Mutating a nanobody against a SPOR domain-containing protein

The target was a SPOR domain-containing protein from Acetobacteraceae: TLAALPAAAAPPSPVRSTGGVVVQLGALDSESGARSEWDRLARRAPEALQGRTPQVLRFERDGYPTMWRLRTGGFDSRDSASSFCDTIKSRGGACAVIGG

The starting binder was a nanobody, numbered sequentially along its chain: QVQLVESGGGSVQAGGSLRLSCAASGQTSSVYYYGWFRQAPGKEREGVAALYLGDGTTYYADSVKGRFTVSLDNAKNTVYLQMNSLKPEDTALYYCAAKLNDFNLWYDEDLYSYWGQGTQVTVSA

Predicted starting complex, target first:
């Protein structure tokens, strides 16, 4: 059954061409809003975001306004993503580990 | 760690009612939302309803508003989905899920960390 899997769980990837675990830092009502949130977090936690890139992903569902998810990846493990999220939260940001 | 077990699925005729149950156990104090999702054959899984534990606010997909009600029995750690006026379009595998973050995007399945095994609901014309 597929019911027990996390929403982000794909079958185990035999090759991780980039880090497999990602975090979500926000869901904003505009693309520019998502990019501004990245800039804000980069000012508050520069060492955490150094070398990382934003993923701004359109998210649409019938009957709901379009949102833009702000994510970043490149984590080797769920533990490293969790540590990153702890740092982000300590600096006033939101963070949730997705996948892994 | 949160474990979720659904029950209450079955077959009914259109216009009928069913109540789904989702027994939650483990570190349930960390849960911000319980959500119900469903997946019909050949379709993407979609959000149906959710309950925010902070203030009790409930959320519903437009297709089920007025017919479905989500609720929580805190004493039993059991989430319910009351489904009334069922339609053949409601036929699907229904999943209970727990969201351990307070992002308000209740219908984004990626934000839910723990999932039940699913319970089948079949509605005959």
């Amino acid at each position: 059954t597929l019911a027990a899997l996390p929403a982000a769980a794909a079958p185990p990837s035999p090759v991780r061409s980039t880090g497999g675990v990602v975090v979500q830092l926000g869901a904003l009502d505009s693309e520019s809003g998502a990019r501004s949130e990245w800039d804000r977090l980069a000012r508050r936690a520069p060492e955490a975001l150094q070398g990382r890139t934003p993923q701004v992903l359109r998210f649409e569902r019938d009957g709901y306004p379009t949102m833009w998810r702000l994510r970043t990846g490149g984590f080797d493990s769920r533990d490293s993503a969790s540590s990153f999220c702890d740092t982000i939260k300590s600096r006033g940001g939101a963070c949730a580990v997705i996948g892994g | 760690q949160v474990q979720l077990v659904e029950s209450g699925g079955g077959s009914v005729q259109a216009g009928g009612s069913l109540r789904l149950s989702c027994a939650a156990s483990g570190q349930t104090s960390s849960v911000y939302y319980y959500g119900w999702f469903r997946q019909a054959p050949g379709k993407e899984r979609e959000g149906v309803a959710a309950l925010y534990l902070g203030d009790g606010t409930t959320y519903y997909a437009d297709s089920v508003k007025g017919r479905f009600t989500v609720s929580l029995d805190n004493a039993k750690n059991t989430v319910y989905l009351q489904m009334n006026s069922l339609k053949p379009e409601d036929t699907a595998l229904y999943y209970c899920a727990a969201k351990l973050n307070d992002f308000n995007l209740w219908y984004d399945e990626d934000l839910y960390s723990y999932w039940g095994q699913g319970t089948q609901v079949t509605v005959s014309a």

All structures were computed rather than measured, so every effect on binding is a prediction.

1. The first mutant had glycine in place of the binder's Glu109, a residue of the third complementarity-determining region (CDR3) that made no steady target contact. When this mutation was introduced, predicted binding weakened, and the starting design remained the incumbent, or best so far. The mutant could not be placed reliably on the target. No lost contact explained this, although glycine may have loosened the loop.

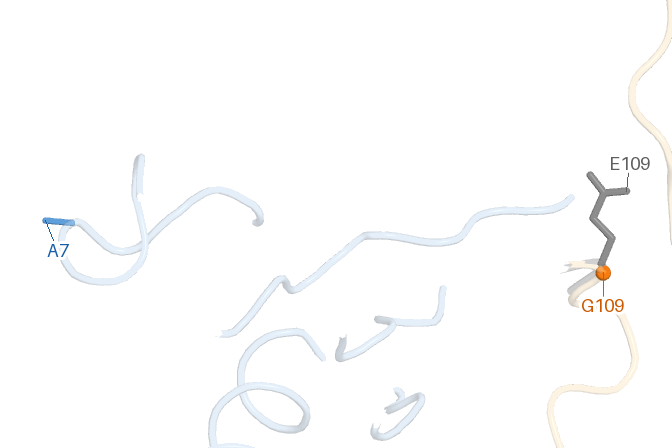
Glycine (orange) in place of Glu109 (gray), with target Ala7 (blue). Throughout, dashed lines are the polar contacts of just the one model drawn; the discussion ignores those that don't recur across predictions.

2. Phenylalanine was put in place of Tyr107, which lay against target Phe59 and Tyr64. Compared with the incumbent, the computed effect on binding was negative. No dependable binding orientation emerged. Since only a hydroxyl group was removed, its polarity may have mattered, although the incumbent showed no hydrogen bond from it to the target.

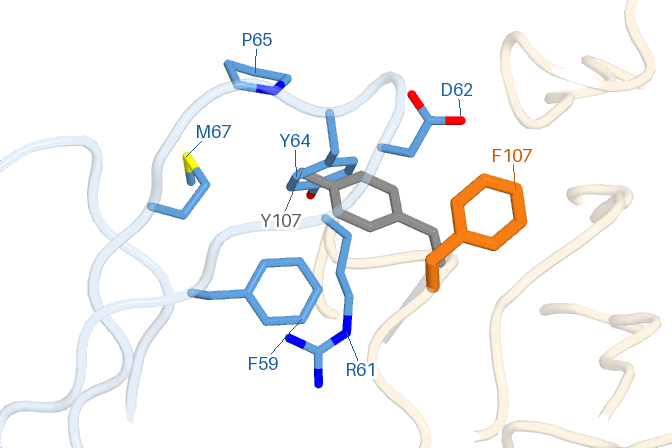
Phenylalanine in place of Tyr107, with target Phe59, Arg61 and Tyr64.

3. Glycine was put in place of Asp110, which formed salt bridges with target Arg69 and Arg71 and rested against Arg71 and Ile98. This mutant was dropped, being predicted to bind far worse. Its position on the target was uncertain, probably because glycine had no negative charge to offer the two arginines.

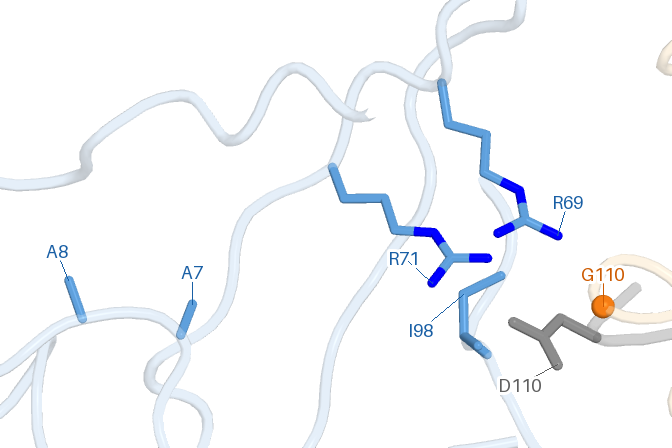
Glycine in place of Asp110, with target Arg69, Arg71 and Ile98.

4. Glutamine was put in place of Leu105, a CDR3 residue that leaned on target Phe59. When this mutation entered the incumbent, predicted binding improved greatly, and the mutant became the new incumbent. Gln105 only grazed target Ala27 and Met67. The binder shifted, so that its Asp110 stopped packing against target Arg71, though the salt bridges survived, and its Leu111 eased away from target Gln24. These contacts did not explain the gain; perhaps a flexible polar side chain let the loop settle more comfortably.

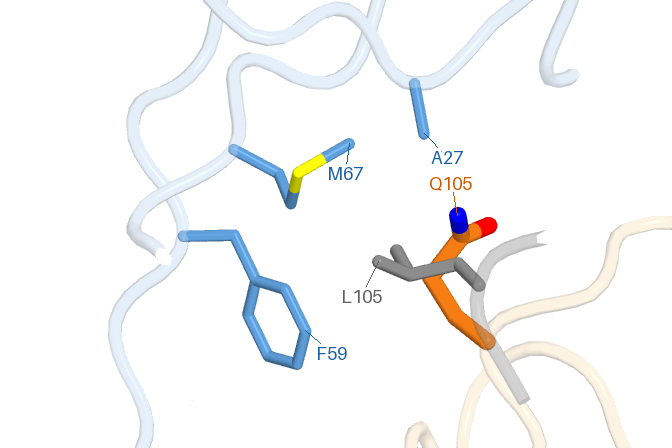
Glutamine in place of Leu105, with target Ala27, Phe59 and Met67.

5. Valine was put in place of Phe103, whose ring covered two target segments, Gln24 to Gly26 and Ala94 to Ala96. Against the incumbent, the computed outcome was strongly negative. Valine reached only Gly26, Ala94 and Cys95 of that patch. The binder moved, bringing its framework residues Gly47 and Ala61 to target Tyr64 and its Gln105 onto target Ala27, while its Tyr107 left target Arg61. The new contacts apparently could not replace a broad aromatic face.

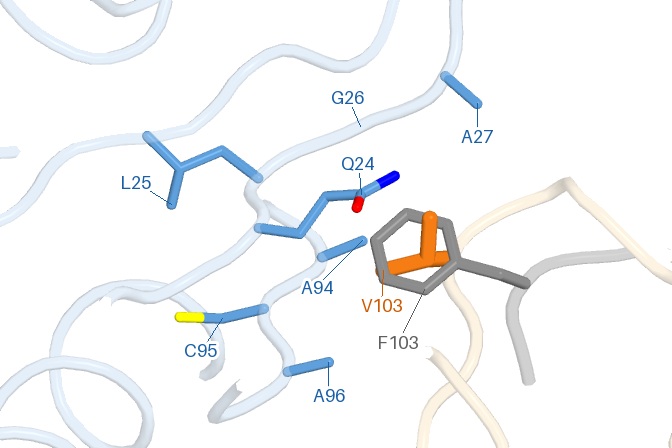
Valine in place of Phe103, with target Gln24 to Ala27 and Ala94 to Ala96.

6. Threonine was put in place of Asp102, a CDR3 residue with no lasting target contact. The mutant brought neither gain nor loss in predicted binding, and the incumbent stood. Thr102 also stayed clear of the target, which suggested that the charge here mattered little.

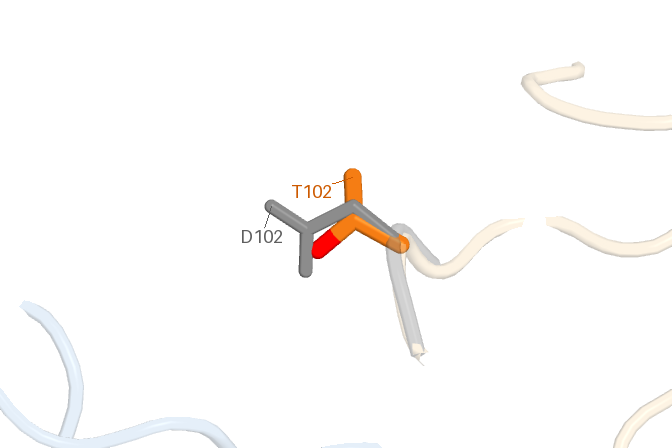
Threonine in place of Asp102, with no target residue near enough to draw.

7. Isoleucine was put in place of Asp110, still paired with target Arg69 and Arg71. With this mutation in the incumbent, predicted binding was greatly weakened. The complex had no well-defined arrangement. Hydrophobic bulk had failed just as glycine had, which pointed to the missing carboxylate as the likely cause.

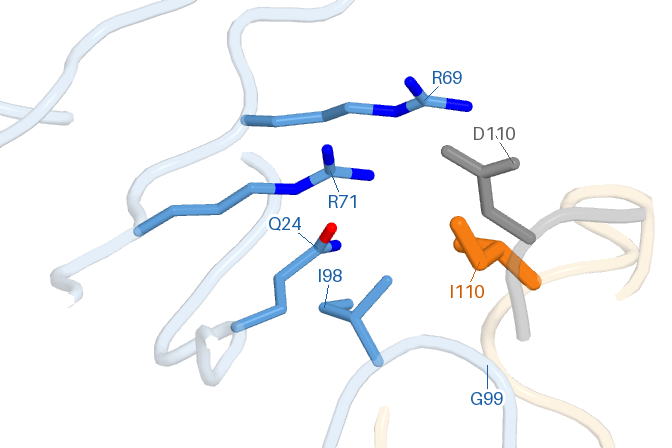
Isoleucine in place of Asp110, with target Arg69, Arg71 and Ile98.

8. This mutant combined threonine in place of Asp102, proline in place of Asn104 and glutamate in place of Asp110. Of the old residues, only Asp110 steadily engaged the target, at Arg69 and Arg71. The computed comparison with the incumbent was positive, and all three mutations were carried forward. The binder shifted, Glu110 kept both salt bridges, and Thr102 and Pro104 made no steady contact. Proline may have stiffened the loop, or glutamate's reach may have helped, but no mutation could be credited individually.

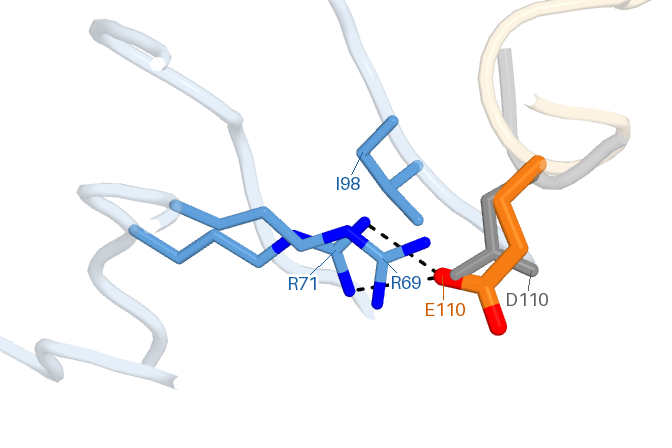
Glutamate in place of Asp110, with target Arg69, Arg71 and Ile98.

9. Asparagine was put in place of Tyr52, a CDR2 residue without a stable target contact. The mutant was predicted to bind about as well as the incumbent and was not adopted. Asn52 found no partner either, so this position probably contributed little to the interface.

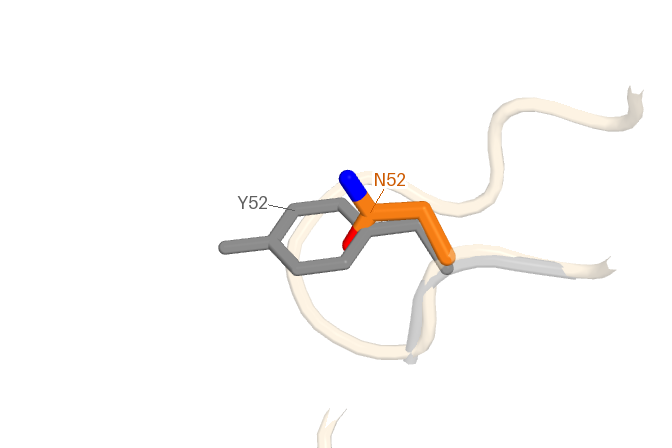
Asparagine in place of Tyr52, with no target residue close enough to show.

10. This mutant had tyrosine in place of Phe103, arginine in place of Glu110 and valine in place of Leu111. On the target, the old residues respectively covered the patch around Gly26, paired with Arg69 and Arg71, and brushed Gln24 and Ile98. When the mutations were introduced together, predicted binding fell sharply. No reliable complex was obtained. Repulsion between the new arginine and the target's arginines was a plausible cause, but was not tested alone.

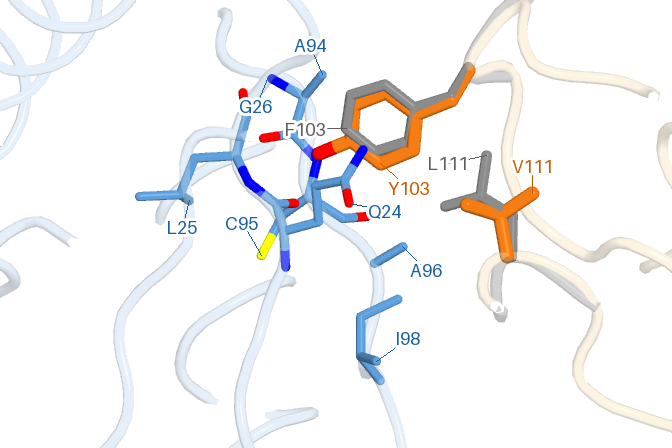
Tyrosine in place of Phe103 and valine in place of Leu111, overlaid on the earlier design's pose, with target Gln24, Gly26, Ala96 and Ile98.

11. Lysine in place of Tyr107, glutamine in place of Asp108 and tyrosine in place of Glu110 were tried together. Tyr107 had touched target Phe59, Arg61 and Tyr64; both acids had paired with target arginines, and Asp108 had also met target Phe59. Relative to the incumbent, the computed effect was strongly negative. The binding geometry was unresolved. Removing two acids and adding a base probably suited this positive surface poorly, though the individual effects were inseparable.

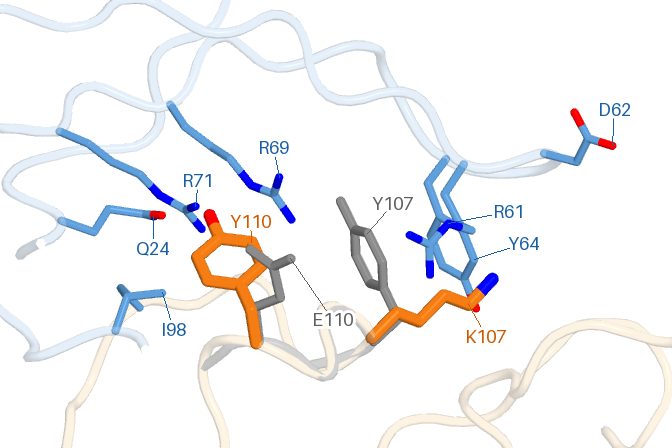
Tyrosine in place of Glu110 and lysine in place of Tyr107, overlaid on the earlier design's pose, with target Arg61, Tyr64, Arg69 and Arg71.

12. This mutant had valine in place of Phe103, tyrosine in place of Gln105 and lysine in place of Trp106. On the target, the old residues respectively covered the Gly26 patch, grazed Ala27 and Met67, and lay against Tyr64. The mutant was dropped, with far worse predicted binding. It could not be positioned with confidence. Val103 had already been damaging alone and may have sufficed, leaving the other mutations' roles unclear.

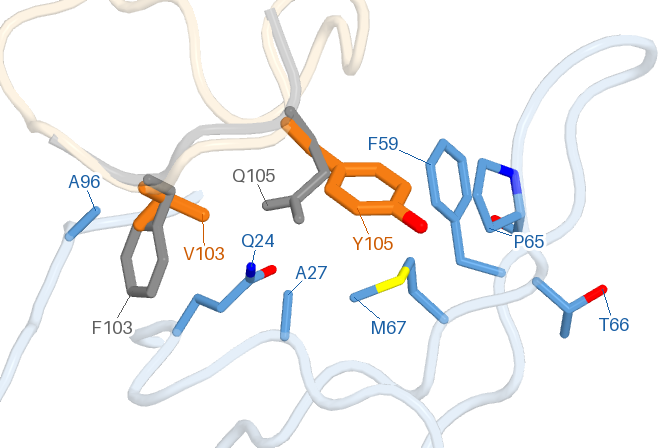
Valine in place of Phe103 and tyrosine in place of Gln105, overlaid on the earlier design's pose, with target Gln24, Ala27, Phe59 and Met67.

13. Threonine was put in place of Trp106, which rested on target Tyr64. When this mutation was made in the incumbent, predicted binding weakened greatly. No trustworthy placement was found. Small, polar threonine presumably could not reproduce the packing between two aromatic rings.

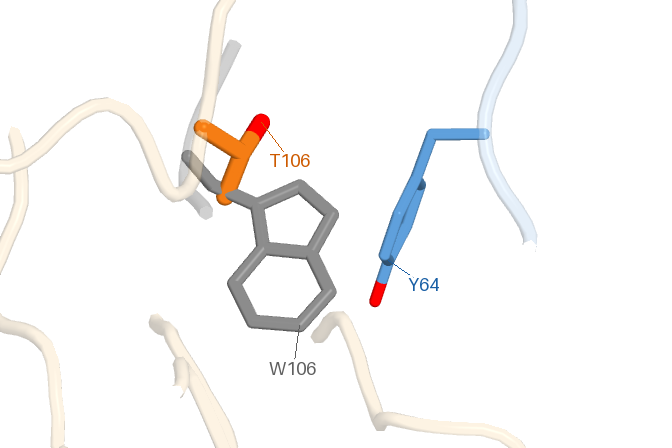
Threonine in place of Trp106, overlaid on the earlier design's pose, with target Tyr64.

14. This mutant had tyrosine in place of Asn101, glutamine in place of Tyr107 and aspartate in place of Glu110. Asn101 had touched target Ala96, Tyr107 the target's Phe59, Arg61 and Tyr64, and Glu110 the arginine pair. The computed result against the incumbent was strongly negative. The new contacts could not be assigned. Because aspartate had served at position 110 before, crowding at 101 or loss of the ring at 107 seemed likelier causes.

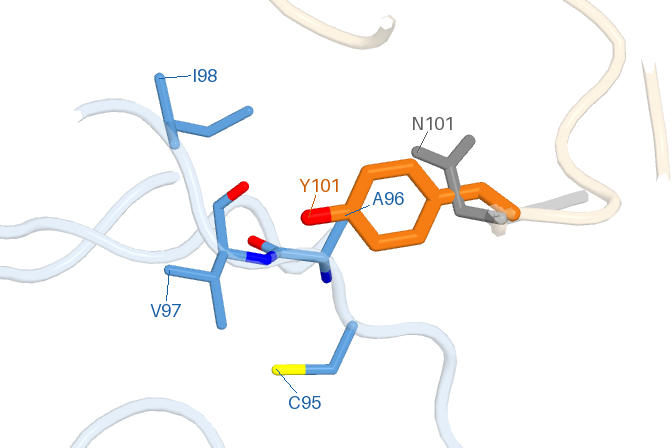
Tyrosine in place of Asn101, overlaid on the earlier design's pose, with target Cys95 to Ile98.

15. Methionine was put in place of Glu110, the partner of target Arg69 and Arg71. The mutant was predicted to bind far worse and was discarded. The binder shifted, and Met110 only skimmed those arginines and target Ile98 and Gly99. Methionine resembles glutamate in length and flexibility, so charge again appeared decisive.

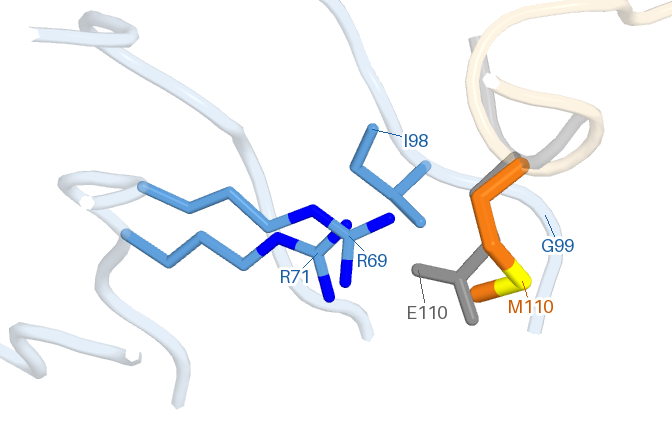
Methionine in place of Glu110, with target Arg69, Arg71, Ile98 and Gly99.

16. Glutamate was put in place of Asp108, which sat against target Phe59 and formed a salt bridge with target Arg69. When the incumbent received this mutation, predicted binding was much weaker. Yet Glu108 kept both contacts and added a salt bridge to target Arg71, while the binder's Glu110 gained packing against target Ile98. The contacts did not account for the loss; the longer side chain may have strained the loop.

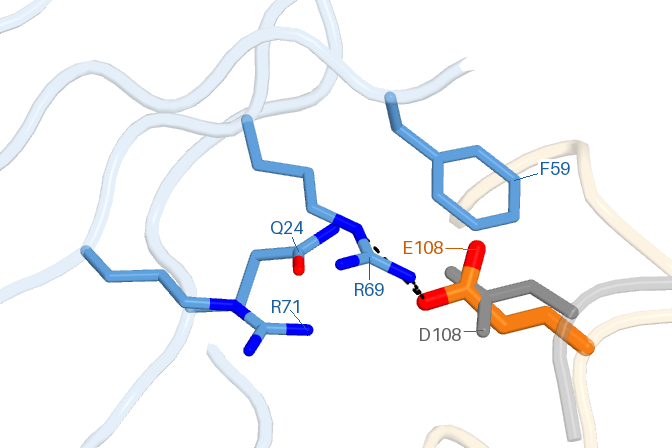
Glutamate in place of Asp108, with target Gln24, Phe59, Arg69 and Arg71.

17. Aspartate was put in place of Leu100, a CDR3 residue lacking any steady target contact. Compared with the incumbent, the computed outcome was positive, and the mutation was carried forward. Asp100 made no steady contact either, but the binder shifted. The benefit was probably indirect, through loop shape or added negative charge near an arginine-rich surface.

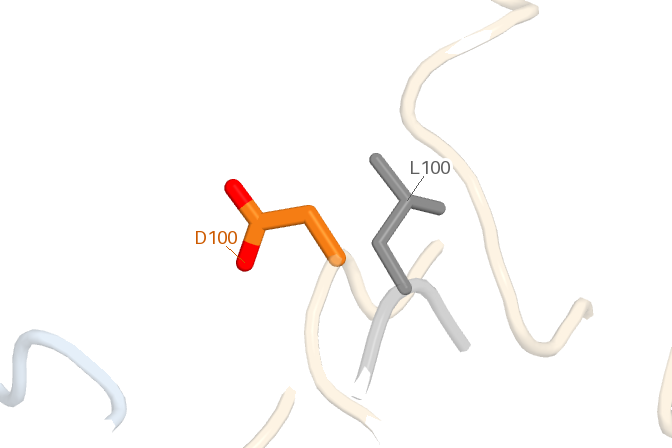
Aspartate in place of Leu100, with no target residue near enough to draw.

18. This mutant had tyrosine in place of Phe103, leucine in place of Trp106 and tryptophan in place of Glu109. The old rings had covered the target's Gly26 patch and Tyr64, and Glu109 by now formed a salt bridge with target Arg61. The mutant was dropped for far worse predicted binding. Its orientation was uncertain. The loss of Trp106, the lost salt bridge and the added hydroxyl at 103 could each have contributed.

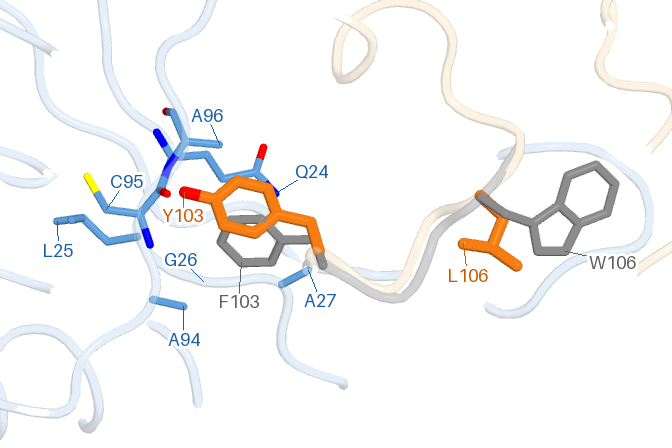
Tyrosine in place of Phe103 and leucine in place of Trp106, overlaid on the earlier design's pose, with target Gln24 to Ala27 and Ala94 to Ala96.

19. Proline was put in place of Tyr107, which contacted target Phe59, Arg61 and Tyr64 and made a backbone hydrogen bond to that arginine. When this mutation was introduced, predicted binding weakened, and the incumbent stood. Pro107 kept the same neighbors but lost the hydrogen bond. The binder shifted, its Pro104 and Gln105 gaining backbone hydrogen bonds to target Tyr64, and Gln105 meeting target Phe59. These apparently did not offset the lost bond and phenolic ring.

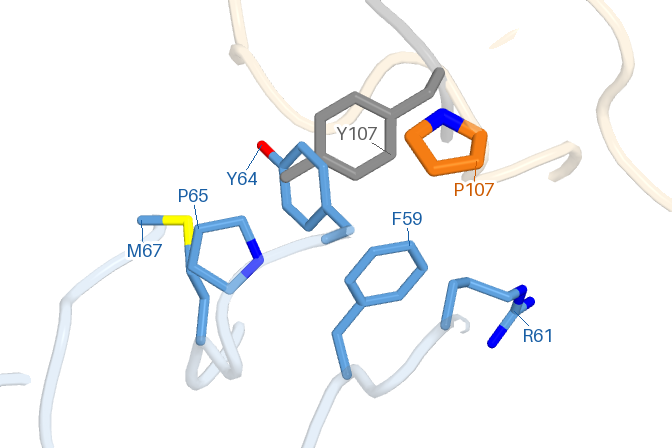
Proline in place of Tyr107, with target Phe59, Arg61 and Tyr64.

The best design overall was mutant 17, predicted to bind far better than the start, with a confidently modeled interface. It carried Asp100, Thr102, Pro104, Gln105 and Glu110: QVQLVESGGGSVQAGGSLRLSCAASGQTSSVYYYGWFRQAPGKEREGVAALYLGDGTTYYADSVKGRFTVSLDNAKNTVYLQMNSLKPEDTALYYCAAKDNTFPQWYDEELYSYWGQGTQVTVSA

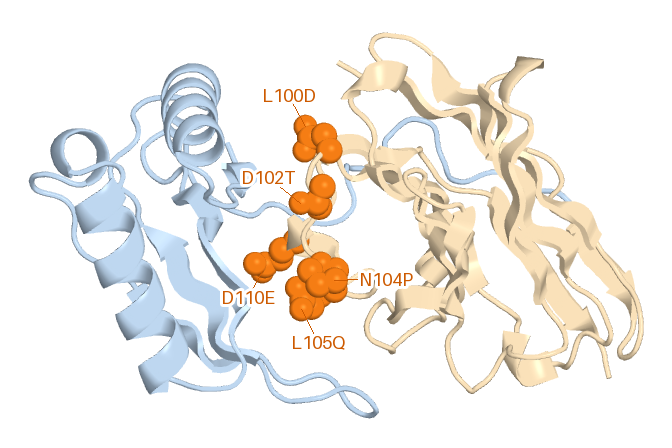
The final complex, with the target pale blue, the binder pale orange and the side chains that differ from the start as orange spheres.

The predictions favored a CDR3 that combined aromatic packing with acidic side chains. Phenylalanine at 103 covered target Gln24 to Gly26 and Ala94 to Ala96, tryptophan at 106 met target Tyr64, and tyrosine at 107 lay against target Phe59, Arg61 and Tyr64. Aspartate at 108 paired with target Arg69, glutamate at 109 with target Arg61, and either acid at 110 with target Arg69 and Arg71. The binder's Asn101 touched target Ala96 and its Ser113 hydrogen-bonded to target Arg78, though neither was tested alone.

With little or no direct contact, glutamine at 105 and aspartate at 100 were each preferred to leucine. The predictions argued against shrinking the aromatic residues, removing the hydroxyl at 107, lengthening the acid at 108, placing glycine at 109 or giving up the negative charge at 110.